A proline in one loop of the target, a CHRD domain-containing protein from Pseudomonadota, marks a site that also takes in histidine-bearing strands and a second loop running through asparagine, alanine, glycine and valine. The binder is a helical miniprotein of 91 residues. Nothing here rests on measurement: every structure and every effect is predicted.

The target sequence: MSSFKAFMGRVFLSSCVALLASCASVYGDPNTVKLGGQLTGMNEVPSNPSMGKGTVEAVFNKQTSELTWTVTYAGLSGPVVAGHFHGPAPAGANAGVALGFKGPLESPIKGSATLSTAQSKDLLDGKWYVNLHTKVSPGGEVRAQVLPTHQRLGY

The starting binder: MDADELLDHFWPRFKRRVLEFLRRRFRQSDDELSDGLYDALQRVQNGGLYREYQEAHRAGRIRPEDYEAIAERFLAEFKRYARRFLRRRYQ

Structure prediction before any mutation:
């Protein structure tokens, strides 16, 4: 009967330590960069007449090198069969796969990855883009350059 | 057909043949092999055969009977680029 009480006490102590780490992330970590872009067919190279639309929202932590993203879209010609970050390339040029989306490709697409130093530099220099591939558009139906977004200032 | 239309027209064959080629050589998941396929597509679109074809097409020198032979040349490029990508990323 005494072993049961000791087990319960140790579980409680472990739980209290985890809460402190979460607060630093919520209140504007200076190592965090927000990035995003608008997915359109006009952004493709060559331009795609698709009327599909979407958004890329991403958060990069410069201290941990972790990137997290949420990609939303609607109005594509059919199911998304693949999606990637591509780079390095500026808007108007094509590049190979930097990082492929894993898991479900239905909107919203969510993921995370730890970037290499070279990948982090390319991302922060605005040289990554996202596009979504469909059966009709194997080269990509909609595309967004992924650019750092500025915090809304009082302009 | 210009180069982009030709690549789109043959895409089901390229996808199937390249993925079969990669499955025989790599243990990665189909999702990881797919990264190699789509990397190769971008490399092909930036490559010399693509530019050569576009120039010939603009000059009216491409005939429909040439499409199958040209597609096989593109397929060879796809296999080379996709294999190179997977070796660098996973081996």
């Amino acid at each position: 009967m005494s072993s049961f009480k000791a087990f319960m006490g140790r579980v409680f102590l472990s739980s209290c330590v985890a809460l402190l780490a979460s607060c630093a992330s919520v209140y504007g970590d200076p190592n965090t960069v927000k990035l995003g872009g608008q997915l359109t067919g006009m952004n493709e190279v060559p331009s795609n007449p698709s009327m599909g639309k979407g958004t890329v929202e991403a958060v990069f932590n410069k201290q941990t090198s972790e990137l997290t993203w949420t990609v939303t879209y609607a109005g594509l010609s059919g199911p998304v069969v693949a999606g990637h970050f591509h780079g390095p390339a500026p808007a108007g040029a094509n590049a190979g796969v930097a990082l492929g989306f894993k898991g479900p490709l239905e909107s919203p697409i969510k993921g995370s990855a730890t970037l290499s130093t070279a990948q982090s530099k390319d991302l922060l220099d605005g040289k990554w883009y996202v596009n979504l591939h469909t059966k009709v558009s194997p080269g990509g139906e909609v595309r967004a350059q992924v650019l750092p977004t500025h915090q809304r200032l009082g302009y | 057909m210009d180069a982009d239309e030709l690549l789109d027209h043959f895409w089901p064959r390229f996808k199937r043949r390249v993925l079969e080629f990669l499955r025989r050589r790599f243990r990665q998941s189909d999702d990881e092999l797919s990264d190699g396929l789509y990397d190769a597509l971008q490399r092909v679109q930036n490559g010399g055969l693509y530019r050569e074809y576009q120039e010939a097409h603009r000059a009216g020198r491409i005939r429909p009977e040439d499409y199958e032979a040209i597609a096989e040349r593109f397929l060879a490029e796809f296999k080379r680029y996709a294999r190179r990508f997977l070796r660098r990323r996973y081996q």

Helix 2 of the binder supplies most of the interface. Helix 1 adds D4 against target P46 and W11 against the loop proline, P138, while helix 4 brings F85 and R89 to target V97. Each mutant is compared with the reference, the best design so far, which to begin with is the starting binder.

The first mutant is Y38→W, in helix 2, where the tyrosine lies against the target's strand residues A82, H84 and H133. The replacement is expected to reduce affinity greatly. No reliable binding arrangement emerges, perhaps because the larger indole does not fit where the phenol ring does.

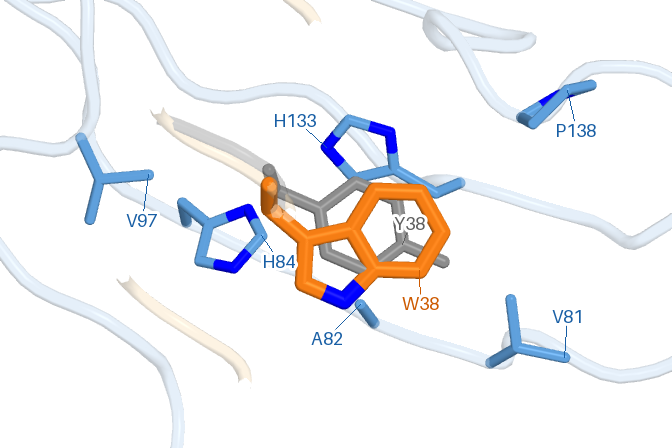
Y38→W, with the old side chain gray, the new one orange and target residues, including A82, H84 and H133, blue. Here and below, any dashes link polar atoms that lie close in one sampled model; a bond that most other predictions lack is treated as absent in the text.

Further along helix 2, N46 hydrogen-bonds to the backbone of target N94. For N46→S the predicted effect is strongly negative, and the binder cannot be placed with any certainty. Serine can make hydrogen bonds too, but may be too short to make this one.

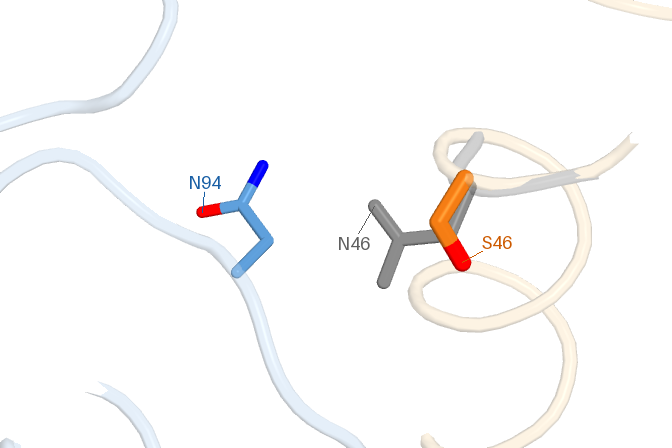
N46→S beside target N94, laid onto the reference pose.

D39→N removes the charge from a helix 2 residue that rests on target V97 and hydrogen-bonds to its backbone. This mutant is far inferior by the score. Asparagine keeps both interactions; elsewhere, binder F85 leaves V97, while binder A3 and D31 pick up target P46 and K102, respectively. The local contacts do not explain the drop, though a carboxylate is generally a better partner for a backbone NH than a neutral amide is.

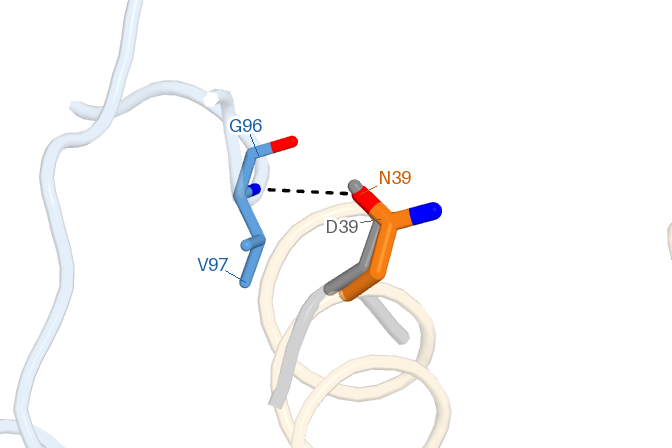
D39→N with target G96 and V97.

Y38→R puts a long, flexible cation in place of the ring on target A82, H84 and H133. It is predicted to weaken binding severely. There is no dependable complex to inspect, but arginine is probably costly to bury here and a poor copy of the ring's shape.

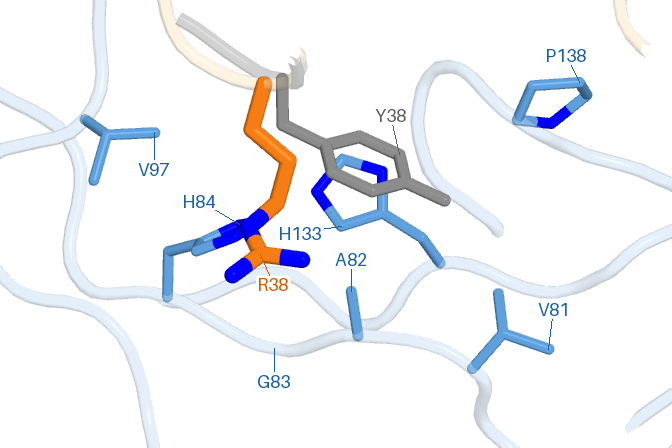
Y38→R on the reference pose, among target A82, H84 and H133.

With D39→F, an aromatic ring replaces the carboxylate bonded to the backbone of target V97. The replacement is predicted to be very harmful, and leaves the binder's position unresolved. Phenylalanine cannot supply that hydrogen bond, and its bulk may crowd the loop.

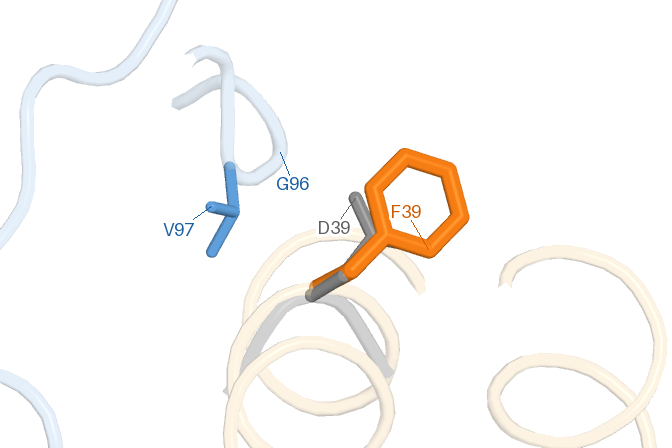
D39→F superimposed on the reference, next to target G96 and V97.

Y38→V offers a small hydrophobic side chain to the tyrosine's partners, target A82, H84 and H133. A large reduction in affinity is expected, with no convincing bound structure. Valine probably cannot span the patch, and it is a weak helix former. Taken with tryptophan and arginine, this suggests a close fit to tyrosine itself.

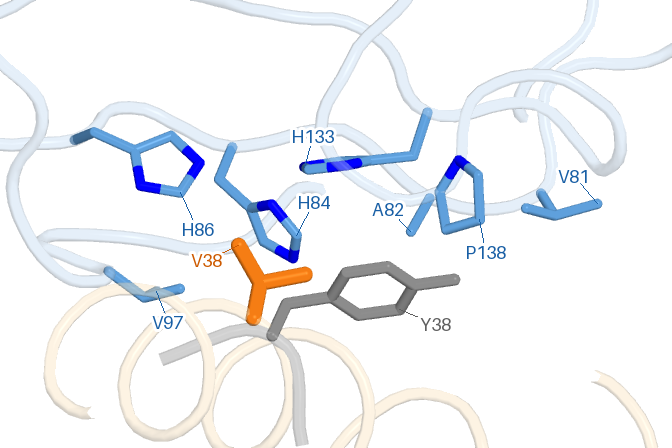
Y38→V in the reference pose, with target A82, H84, H86 and H133.

D35, also in helix 2, touches target V97 and forms a salt bridge with target K102. D35→Y has a strongly negative predicted effect. The mutant has no well-defined placement; either the lost charge or the added bulk could be responsible.

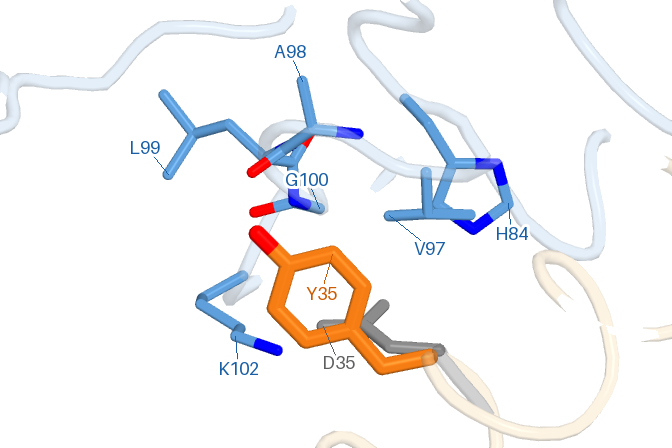
D35→Y overlaid on the reference, near target H84, V97 and K102.

In helix 4, F85→V shortens the side chain that leans on target V97. Binding is predicted to weaken sharply, and the geometry of the complex becomes uncertain. Valine is still hydrophobic, but presumably lacks the reach to cover V97.

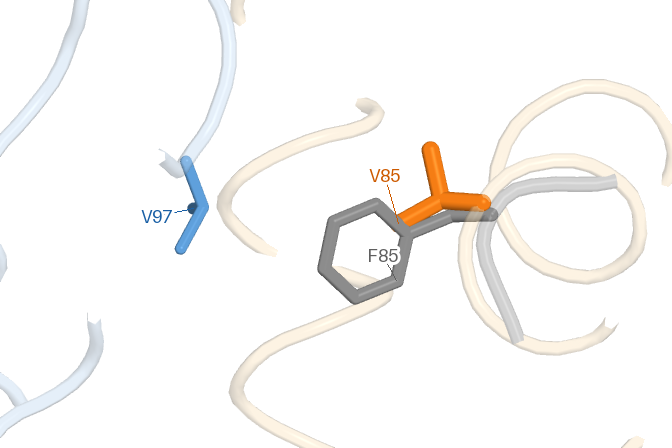
F85→V and target V97, shown in the reference pose.

N46→Q keeps the amide that bonds to the backbone of target N94 and moves it out by one methylene. By the score it is much inferior, and no trustworthy complex results. Since both serine and glutamine fare badly, this contact seems to need a polar group at just asparagine's distance.

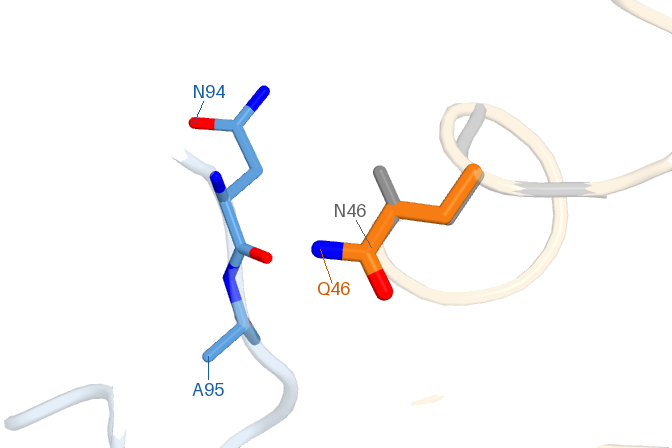
N46→Q placed on the reference pose, by target N94 and A95.

F85→M exchanges the ring on target V97 for a long, flexible nonpolar chain. This is expected to reduce affinity substantially. Methionine still reaches V97, but the binder shifts and its Q42 loses touch with target N94. Reach alone is evidently insufficient: a broad, rigid ring, which neither valine nor methionine has, may help hold the binder's orientation.

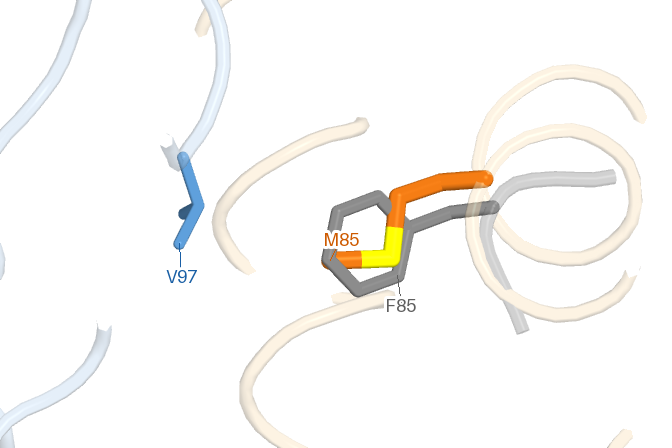
F85→M beside target V97.

H9→E alters a helix 1 residue with no consistent target contact. The replacement is predicted to be highly harmful, and no clear binding mode remains. Interface contacts do not account for this. One possibility is that another negative charge unsettles the already acidic start of the helix.

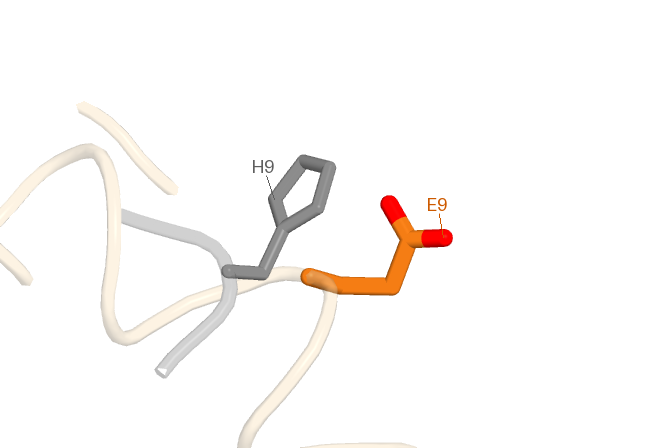
H9→E on the reference pose, with no target residue near enough to draw.

D39→E lengthens the side chain bonded to the backbone of target V97 while keeping its charge. The predicted effect is large and negative. Glutamate retains the hydrogen bond and lies against target G96, but binder Q42 loses target H86, and binder N46 loses its bond to target N94. The extra length probably nudges helix 2 out of position. The asparagine, phenylalanine and glutamate results together suggest a need for both aspartate's charge and its short reach.

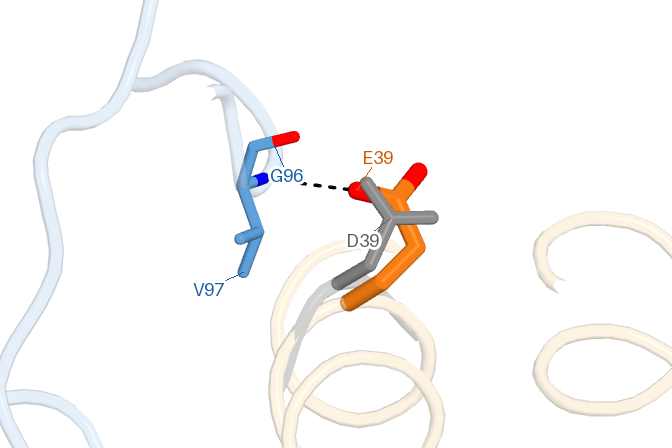
D39→E with target G96 and V97.

D8→R reverses the charge of a helix 1 residue that only grazes target P138. It is expected to enhance affinity, and this mutant becomes the reference. Arginine settles against P138, although binder Q42 gives up its contact with target N94. The long aliphatic stem probably covers the proline ring better than aspartate can; making helix 1 less acidic may also contribute.

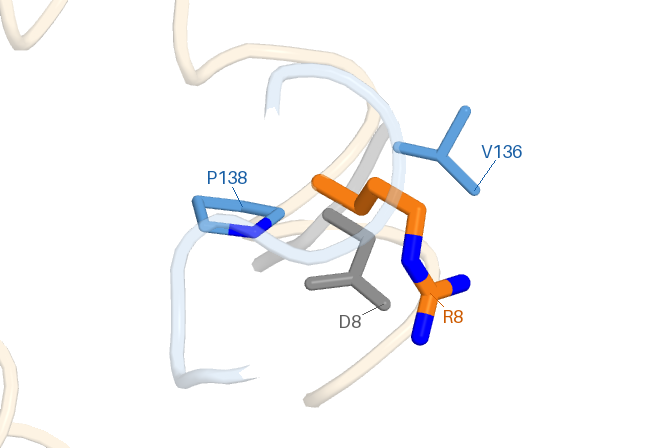
D8→R with target V136 and P138.

With R8 in place, E32→A trims a helix 2 glutamate that just brushes target K102. The replacement is predicted to be harmless but no real help, and is not carried forward. Alanine makes no lasting target contact, while binder Q42 gains a hydrogen bond to the backbone of target G139. The glancing approach to the lysine apparently contributes little.

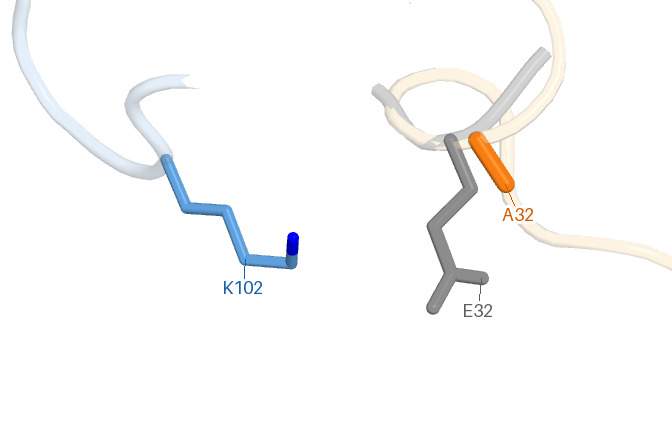
E32→A near target K102.

L41→Y, also on the R8 background, puts an aromatic ring where a helix 2 leucine meets target P138. It is predicted to strengthen binding and is kept in the reference. Tyrosine covers both P138 and G139; binder Q42 hydrogen-bonds to target Y129 and the G139 backbone, and binder D4 rests on target P46, as it does in the starting design. A flat ring suits a proline and the exposed backbone of a glycine, so broader packing is a likely reason. The bond to G139 is unlikely to explain the gain alone, since it also appears with E32→A.

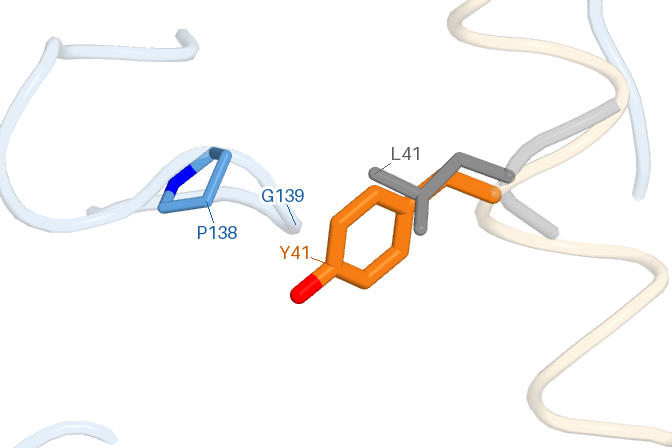
L41→Y with target P138 and G139.

The best design overall carries D8→R and L41→Y. It is far superior to the start by the score, and its interface is predicted with confidence.

Its sequence: MDADELLRHFWPRFKRRVLEFLRRRFRQSDDELSDGLYDAYQRVQNGGLYREYQEAHRAGRIRPEDYEAIAERFLAEFKRYARRFLRRRYQ

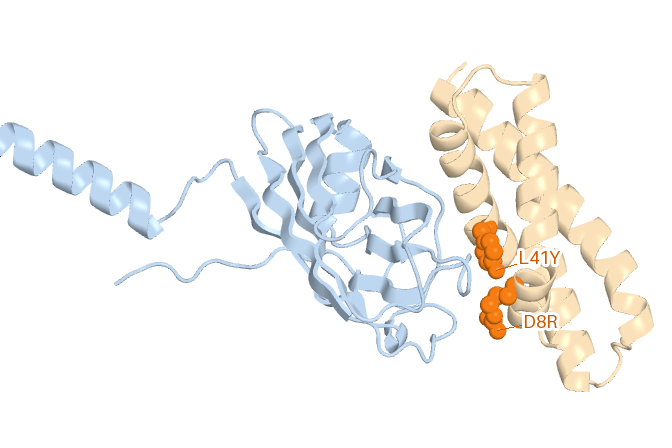
The whole final complex, with the target pale blue, the binder pale orange and the side chains that differ from the start as orange spheres.

For this target, the predictions favor a closely fitted helix 2: tyrosine at binder position 38 on target A82, H84 and H133, a short acid at 39 for the V97 backbone, and asparagine at 46 for the N94 backbone. Aspartate is preferred to tyrosine at 35, where in the final model it touches target V97 and hydrogen-bonds to H84, without the K102 salt bridge. From helix 4, phenylalanine at 85 is the favored cover for V97. Binder D4, W11, Q42, Q45 and R89 also make contacts, but their preferences are untested.

The predicted gains lie around target P138, which favors more coverage: a long side chain such as arginine at binder position 8 and an aromatic one such as tyrosine at 41. The changes to avoid are resizing the fitted residues, even conservatively, neutralizing D39, and putting glutamate at binder position 9, which is modelled as costly even though the histidine there has no steady contact with the target.